# A nanobody on the helical face of a bacterial virulence factor domain

The surface covered here is mostly helical, with strand residues along one side and a short loop at its edge. It is chemically mixed: acidic and basic side chains sit among methionine, alanine and aromatic residues. The target is a Virulence factor domain-containing protein from Pseudomonadota, and the sequence may be only one domain of it. The binder is a nanobody, numbered sequentially along the chain shown.

Structures and binding outcomes alike are computed, not measured, and any of them may be mistaken.

Target sequence: MEKVIVCWRDVPAQVIIKHRRKRATVELSERFQKAIDKAAMRAGKADSDAYMEDWCRRSSPHAGVGSLEDIAKNVADSIESDYSDDVLSKMVADVGYRVR

Starting binder sequence: QVQLVESGGGLVQVGGSLRLSCVVSGSLFRIAIVGWYRQAPGKRREMVADIFVTGIPIYAGSVKGRFTISRDNAKKTSYLQMNNVKPEDTGVYYCRLIKPSSYWGQGTQVTVSS

Predicted starting complex, target first:
Amino acid sequence: MEKVIVCWRDVPAQVIIKHRRKRATVELSERFQKAIDKAAMRAGKADSDAYMEDWCRRSSPHAGVGSLEDIAKNVADSIESDYSDDVLSKMVADVGYRVR
Amino acid sequence: QVQLVESGGGLVQVGGSLRLSCVVSGSLFRIAIVGWYRQAPGKRREMVADIFVTGIPIYAGSVKGRFTISRDNAKKTSYLQMNNVKPEDTGVYYCRLIKPSSYWGQGTQVTVSS
Repeated sequence: MEKVIVCWRDVPAQVIIKHRRKRATVELSERFQKAIDKAAMRAGKADSDAYMEDWCRRSSPHAGVGSLEDIAKNVADSIESDYSDDVLSKMVADVGYRVR
Repeated sequence: QVQLVESGGGLVQVGGSLRLSCVVSGSLFRIAIVGWYRQAPGKRREMVADIFVTGIPIYAGSVKGRFTISRDNAKKTSYLQMNNVKPEDTGVYYCRLIKPSSYWGQGTQVTVSS
């Protein structure tokens, strides 16, 4: 099965789990989109065309047990845990990029 | 599935005021930038105003100081308050949810009469 993370630059916004012809989708919490908004303003990407250029999809093979919905939820929960408010604030300061 | 329904358009006198509304069905409203666009006959559709999820507005230069965009997340509604309208404000006004997949309303006609 395939895991797709929909991101604005490095900031994740949505998890998609695909298997065969089925998919499950989970939106991350509002704090992620708020971080994206702030990063876009700092980057000068406030108009809609410029803003849309930086959306991307990151696909990888994924293994999990249970329904696609459960797998998508578990991936989303892991991302919520990995991206504390402090991490998101630093990414805003770095205009949407995760610095090493 | 997402639907956007604009309302509040109509005839308005030069210098007058009009308030447009965009009601959005579905859960995407709270996580999307809302945009208002307009198109006059024979012209390209142009941005009028955007409002970010954080509530920060961005305006086209031609409407700055005259128009105010707002959003009410509880009602899933965006408003465009149009004040001191001019003949060049005539057109069909569209709302849009700005996400990787764009979603548009059907449009509402605004006609500014002299």

In the starting model, the binder's CDR2 lies along the target's helices. F52 rests against the target's D37, M41 and A46, while the backbones of V53 and T54 hydrogen-bond to D37. From CDR1, I31 meets the target's E27 and Q33, and I33 meets Y51. In CDR3, I98 covers the target's Y51 and M52, and P100 touches V6 and W55. Each round below tests one or two replacements on the best design so far.

## 1. T54→E

The T54→E variant's engagement with the target likely fades, so the best design so far stays as it was. T54 sits in CDR2, where its backbone hydrogen-bonds to the target's D37. With E54, the model no longer places this residue reliably. A plausible reason is charge: the replacement brings a second acid close to D37.

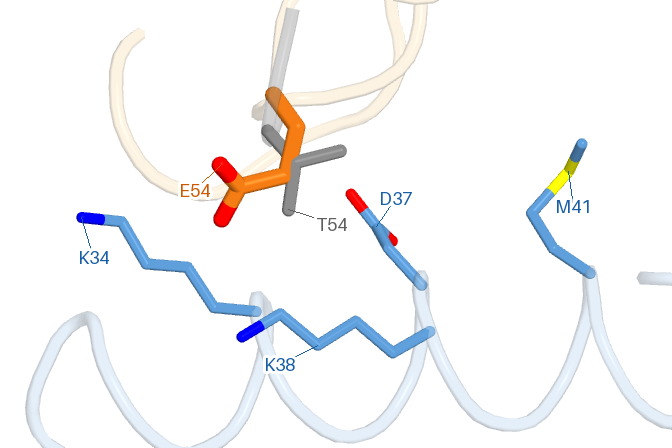
Close-up of T54→E with the target's K34, D37, K38 and M41; the old side chain is gray, the new one orange and the target's residues blue. In every panel, a dashed line is a polar contact in that particular model; the text follows the consensus of the predictions, so the two can differ.

## 2. D50→P

The grip of the D50→P variant on the target is predicted to loosen, and the replacement is not carried forward. D50, at the start of CDR2, makes only slight contact with the target's A46 and S48. P50 has no dependable placement at all. So little contact was there to lose that it cannot explain the result; proline's rigid ring may disturb the loop instead.

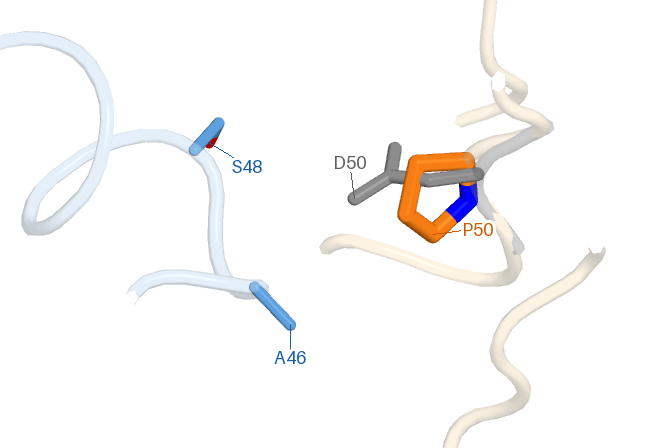
Close-up of D50→P, laid onto the earlier design's pose, with the target's A46 and S48.

## 3. P100→A

P100→A is expected to improve binding by a large margin, and it becomes the best design so far. P100, in CDR3, lies against the target's V6 and W55; A100 keeps W55 but gives up V6. Its neighbors gain: K99 now lies against W55 and hydrogen-bonds to it through its backbone, and S102 reaches the target's M52. Removing proline's rigid ring may let the loop settle more closely.

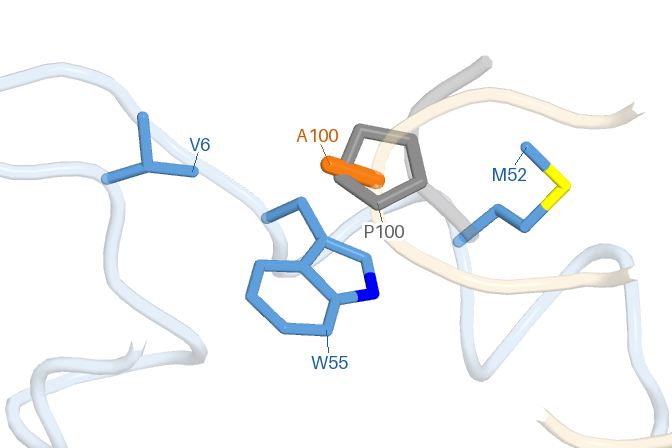
Close-up of P100→A with the target's V6, M52 and W55.

## 4. I31→D

When introduced into this binder, I31→D is predicted to impair binding to the target, so A100 remains the only change carried. I31, in CDR1, rests its greasy side chain against the target's E27 and Q33. D31 still touches Q33 but places a negative charge near E27, a likely source of repulsion. The binder's K99 forms a salt bridge with E27 but loses its hydrogen bond to Q33, and T54 gains contact with D37. These gains do not rescue the predicted result.

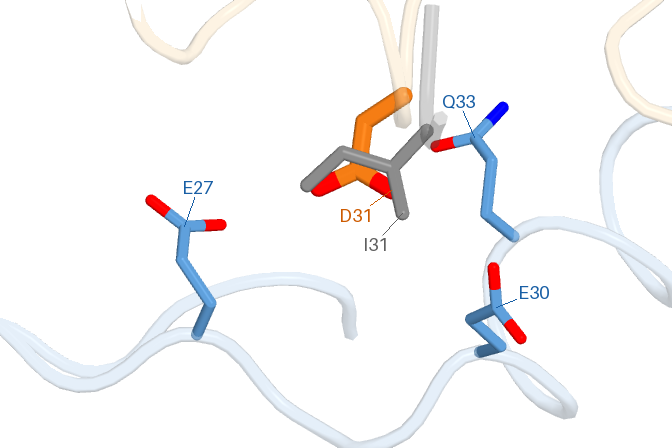
Close-up of I31→D with the target's E27, E30 and Q33.

## 5. F52→Q

If F52→Q is made, the binder is predicted to bind the target much worse, and F52 is kept. This CDR2 phenylalanine covers the target's D37, M41 and A46. Q52 has no trustworthy placement there. The likely cost is the loss of a large hydrophobic side chain beside M41 and A46, which the smaller, polar glutamine does not replace.

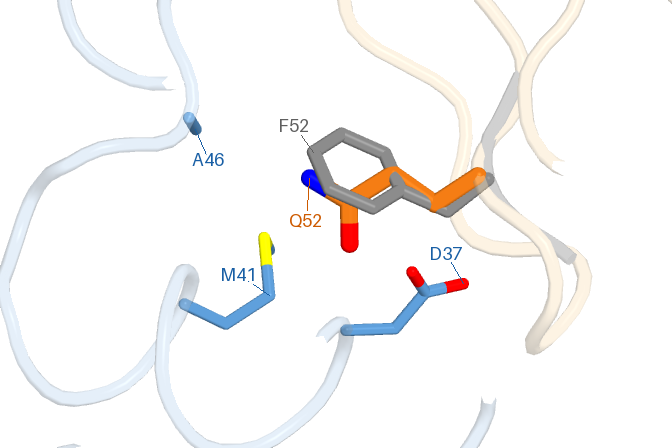
Close-up of F52→Q, laid onto the earlier design's pose, with the target's D37, M41 and A46.

## 6. K99→Y

The K99→Y variant's engagement with the target likely fades, and K99 stays. In CDR3, K99 hydrogen-bonds to the target's Q33, lies against W55 and hydrogen-bonds to W55 through its backbone. Y99 preserves both links to W55 but loses the one to Q33. That missing hydrogen bond is the clearest candidate for the decline; an aromatic ring beside W55 does not appear to make up for it.

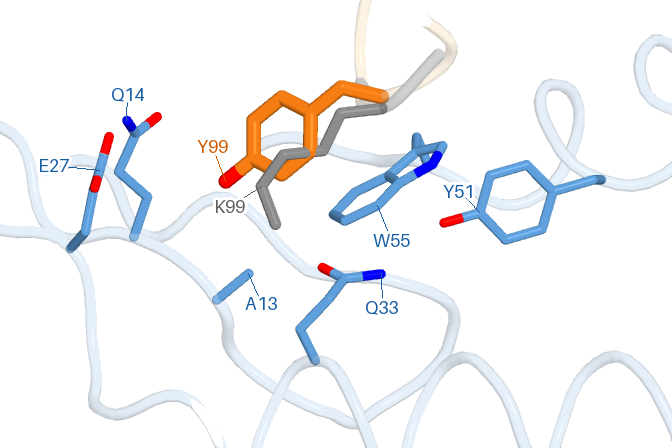
Close-up of K99→Y with the target's A13, Q14, E27, Q33, Y51 and W55.

## 7. F52→Y with K99→G

The grip of the F52→Y, K99→G variant on the target is predicted to loosen greatly, and neither replacement is kept. In CDR2, Y52 still meets the target's D37 and M41 but no longer A46. In CDR3, G99 loses its bonds to Q33 and W55, leaving only faint contact with Y51, M52 and W55. Glycine has no side chain to replace what lysine provided, which probably contributes, but the pair cannot be separated.

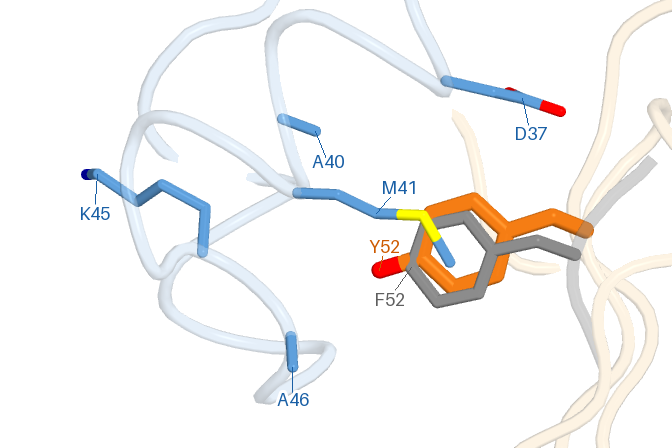
Close-up of F52→Y with the target's D37, A40, M41, K45 and A46.

## 8. K99→R with S101→D

K99→R with S101→D is expected to improve binding, and the pair joins A100 in the best design so far. R99 keeps the CDR3 contacts that K99 made with the target's Q33 and W55, and adds a salt bridge with E27. D101 lightly touches M52 and R57, where S101 had grazed only M52. Opposite charges now face each other at E27, a plausible source of the gain, though the two replacements were not tested apart.

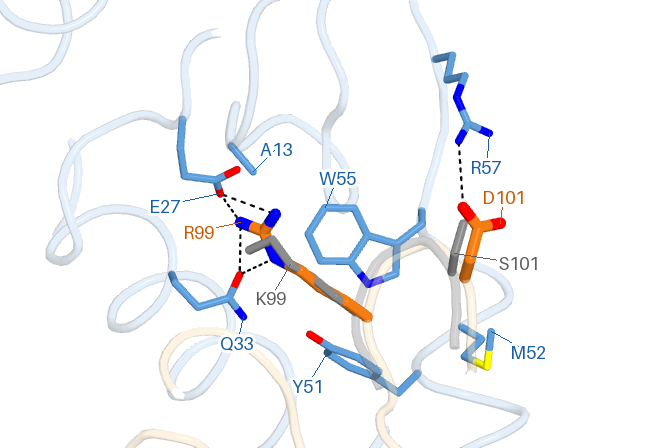
Close-up of K99→R and S101→D with the target's A13, E27, Q33, Y51, M52, W55 and R57.

## 9. A100→L

When introduced into this binder, A100→L is predicted to have about no effect on binding to the target, and A100 is retained. Both side chains rest against the target's W55 from CDR3. Leucine is larger, yet it adds no new contact partner, which may be why the extra bulk brings no predicted benefit.

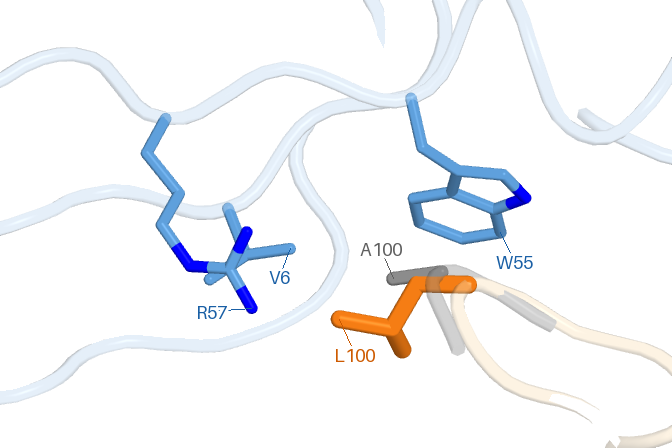
Close-up of A100→L with the target's V6, W55 and R57.

## 10. R30→I with F52→L

If R30→I and F52→L are made together, the binder is predicted to bind the target worse, and both are dropped. R30, in CDR1, forms a salt bridge with the target's E30; I30 has no lasting contact. In CDR2, L52 keeps M41 but loses D37 and A46. An uncharged side chain cannot pair with E30, and leucine covers less than phenylalanine, so either change could contribute.

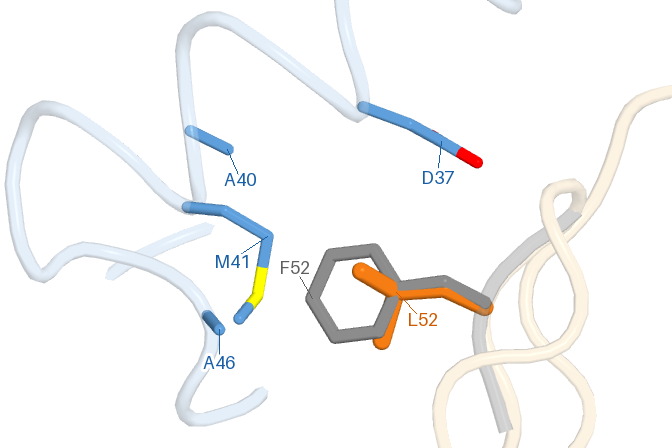
Close-up of F52→L with the target's D37, A40, M41 and A46.

## 11. P57→I

The P57→I variant's engagement with the target likely intensifies, and I57 enters the best design so far. Neither P57 nor I57, near the end of CDR2, maintains contact with the target. The differences appear nearby: T54 now lies against the target's K34, D37 and K38, while V53 no longer rests against D37. Any benefit is therefore probably indirect, perhaps through a loop freed of proline's rigidity; the contacts do not settle the matter.

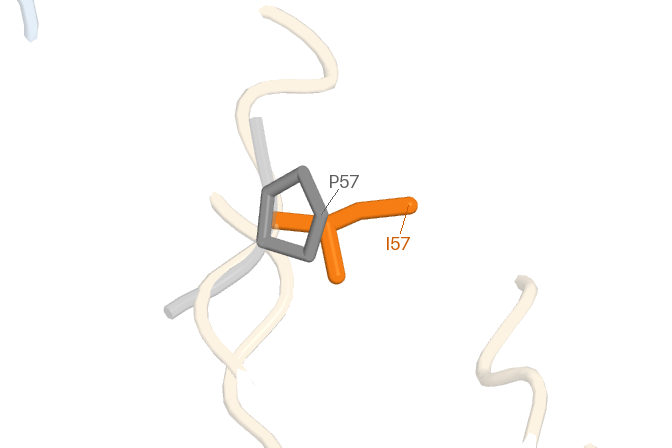
Close-up of P57→I, with no target residue close enough to be drawn.

## 12. V53→F

The grip of the V53→F variant on the target is predicted neither to tighten nor to loosen appreciably, so V53 stays. V53, in CDR2, touches the target's Q33 and hydrogen-bonds to D37 through its backbone. F53 keeps both and spreads onto E30 and K34. Elsewhere, the binder's T54 loses K38 but gains a hydrogen bond to D37, and I98 loses S48 while I58 gains A46. The larger ring's added contacts may simply be offset by these losses.

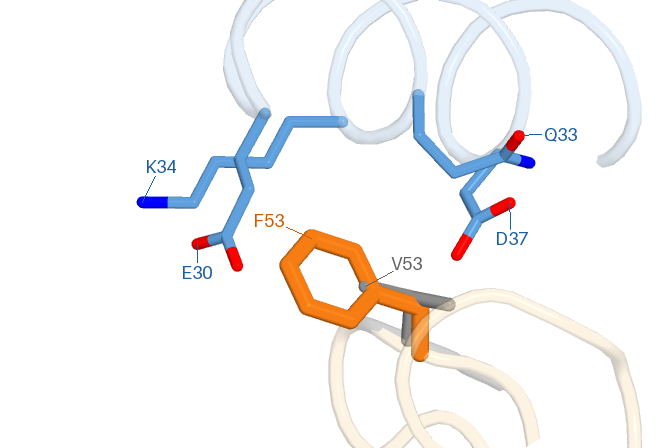
Close-up of V53→F with the target's E30, Q33, K34 and D37.

## 13. I31→V with R96→G

I31→V with R96→G is expected to weaken binding, and neither is adopted. In CDR1, I31 lies against the target's E27, whereas the shorter V31 only grazes E27 and Q33. In CDR3, R96 hydrogen-bonds to the target's S48, and G96 has no side chain to do so. The binder's I58 gains contact with A46. Both replacements remove something, so the predicted loss cannot be assigned to one.

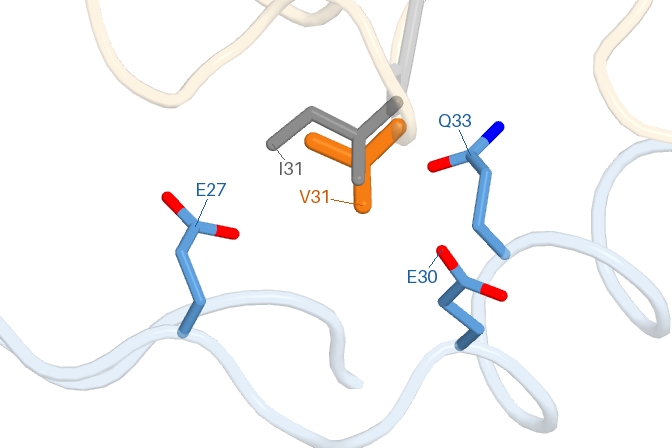
Close-up of I31→V with the target's E27, E30 and Q33.

## 14. F52→L with T54→R

When introduced into this binder, F52→L with T54→R is predicted to impair binding to the target, and the best design so far is unchanged. Both sit in CDR2. L52 leaves the target's D37 and A46 for D47; R54 touches D37, K38 and M41 but loses the backbone hydrogen bond to D37. The binder's V53 loses its own backbone bond to D37, and Y37 its bond to S48. New contacts from I31, D50 and V53 do not compensate in the prediction. R54 also brings positive charge near K38, a possible but unisolated penalty.

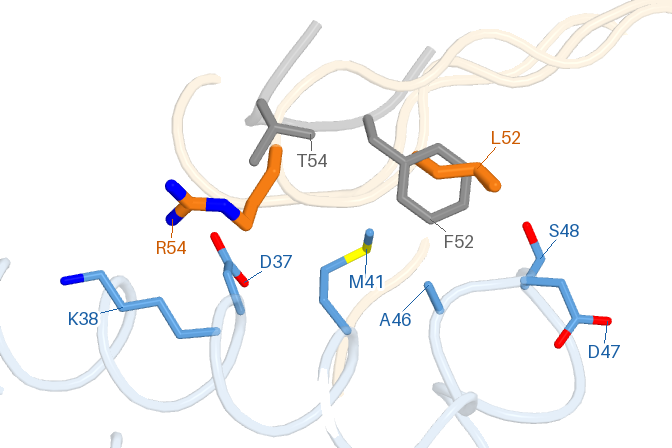
Close-up of T54→R and F52→L, with the old binder laid onto the new pose, and the target's D37, K38, M41, A46, D47 and S48.

## 15. R30→N with F52→R

If R30→N and F52→R are made together, the binder is predicted to bind the target about equally well, and neither is carried forward. N30 gives up the CDR1 salt bridge with the target's E30. In CDR2, R52 touches D37 and M41, and its side chain hydrogen-bonds to the backbone of A46. A long, positively charged side chain near D37 may offset the lost salt bridge, though the pair does not prove it.

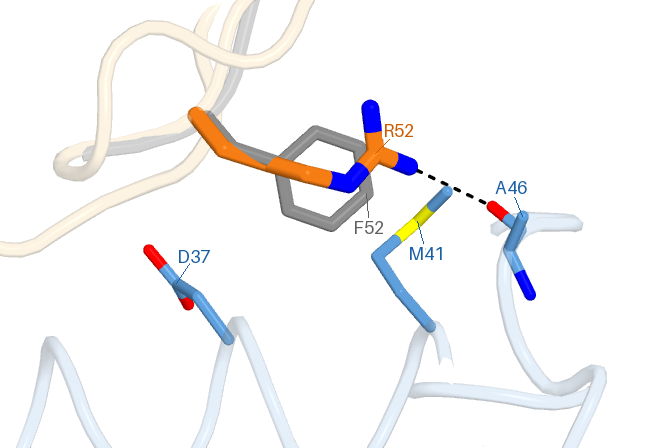
Close-up of F52→R with the target's D37, M41 and A46.

## 16. F52→E

The F52→E variant's engagement with the target likely fades sharply, and F52 remains. The phenylalanine lies against the target's D37 and A46 in the current best design so far. E52 cannot be placed with confidence. Glutamate lacks the aromatic bulk and brings negative charge toward D37, so repulsion is a reasonable inference.

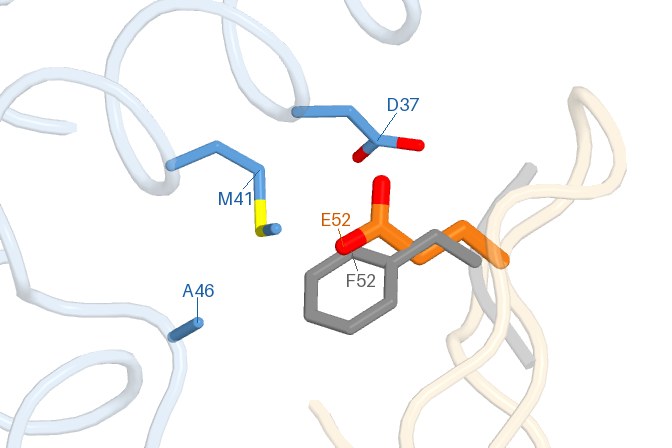
Close-up of F52→E, laid onto the earlier design's pose, with the target's D37, M41 and A46.

## 17. R30→N with R99→G

The grip of the R30→N, R99→G variant on the target is predicted to loosen, and both arginines are kept. N30 loses the salt bridge with the target's E30 and only grazes Q33. G99 loses the salt bridge with E27 and the bonds to Q33 and W55. New contacts from the binder's L28, I31 and T54 do not make up the difference. The loss of positive charge facing two target acids is a likely factor, but its two parts remain entangled.

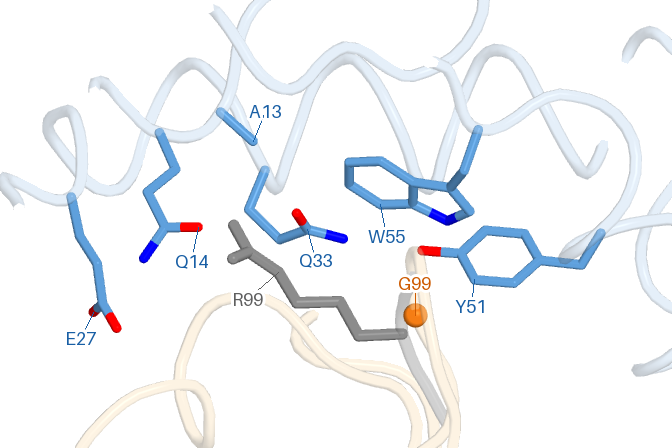
Close-up of R99→G with the target's A13, Q14, E27, Q33, Y51 and W55.

## 18. V53→L with D101→Q

V53→L with D101→Q is expected to weaken binding severely, and neither is kept. In CDR2, L53 retains the backbone bond to the target's D37 and spreads over E30, Q33 and K34. In CDR3, D101 forms a salt bridge with the target's R57, while Q101 merely grazes M52. Uncharged glutamine cannot make that salt bridge, so its loss is a plausible contributor, but the size of the drop is not fully explained.

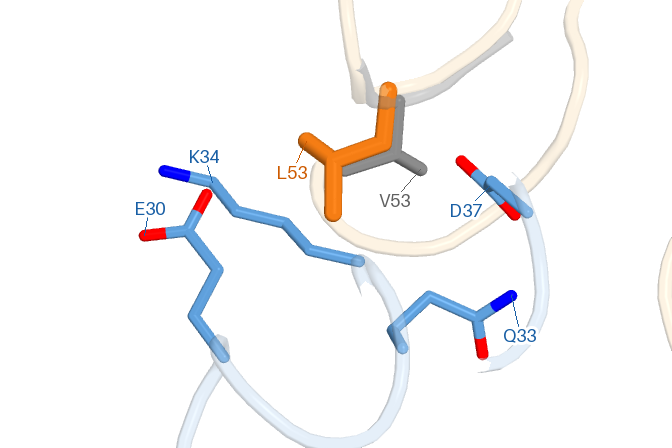
Close-up of V53→L with the target's E30, Q33, K34 and D37.

## 19. I33→F with I56→V

When introduced into this binder, I33→F with I56→V is predicted to impair binding to the target, and the design is left unchanged. In CDR1, F33 keeps the target's Y51 and adds S48. In CDR2, V56 still meets M41. The recorded loss is the backbone hydrogen bond from the binder's T54 to D37. The larger ring may crowd its surroundings, but the contacts do not show which replacement is responsible.

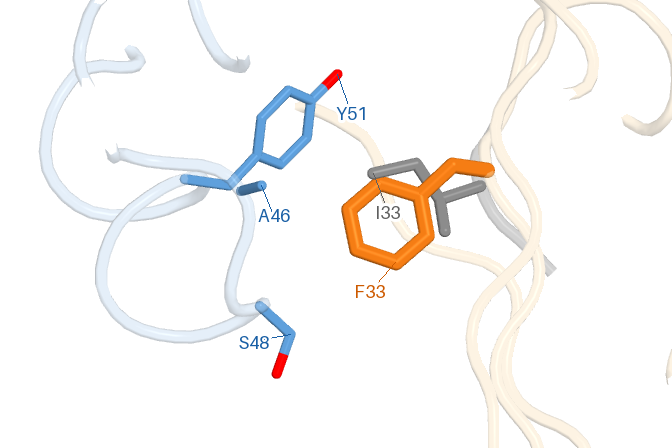
Close-up of I33→F with the target's A46, S48 and Y51.

## The final design

The overall best is the design reached with P57→I, which also carries P100→A, K99→R and S101→D. It is predicted to bind far better than the start, and its modelled interface is confident.

Final binder sequence: QVQLVESGGGLVQVGGSLRLSCVVSGSLFRIAIVGWYRQAPGKRREMVADIFVTGIIIYAGSVKGRFTISRDNAKKTSYLQMNNVKPEDTGVYYCRLIRADSYWGQGTQVTVSS

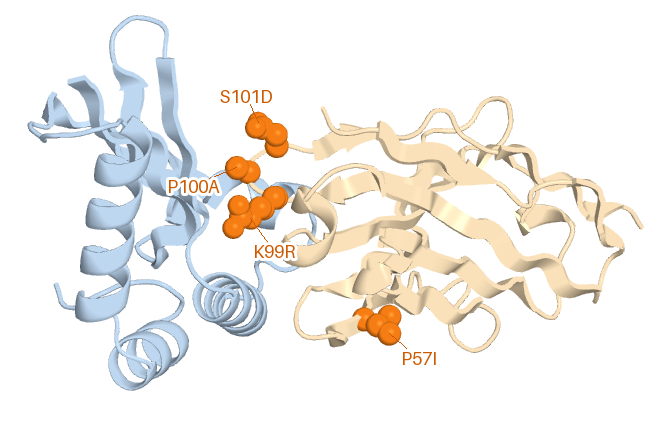
The whole final complex, with the target in pale blue, the binder in pale orange and the side chains that differ from the start as orange spheres.

## What this target wants from a binder

The predictions favor a binder that sets hydrophobic side chains against the target's helices and matches charge around them. At position 52, phenylalanine beside the target's D37 and A46 is the safest choice. Glutamine and glutamate are strongly disfavored, while leucine and tyrosine appear only in weaker pairs. Arginine held level alongside R30→N, so a long, positive side chain may also work.

Position 99 favors arginine, which can reach the target's E27, Q33 and W55; tyrosine is predicted to be weaker, and glycine fares poorly in both pairs. An acid at 101 suits the target's R57, though its value was never isolated. At 100, alanine is much preferred to proline, and leucine does about as well as alanine, so avoiding proline seems to matter more than size.

Position 31 favors isoleucine over an acid near E27, and valine there is unresolved. At 54, threonine is favored; glutamate is best avoided near D37, and arginine was tested only in a weaker pair. Position 53 accepts valine or phenylalanine about equally. Proline is disfavored at 50, and isoleucine is preferred to it at 57 even without touching the target.

The salt bridge from R30 to the target's E30 looks useful but perhaps replaceable. R96, I33 and I56 are sensible to keep, since changes there came only in weaker pairs. Overall, the predictions favor positive charge facing the target's E27, hydrophobic bulk over the helices, and no added acids near E27 or D37.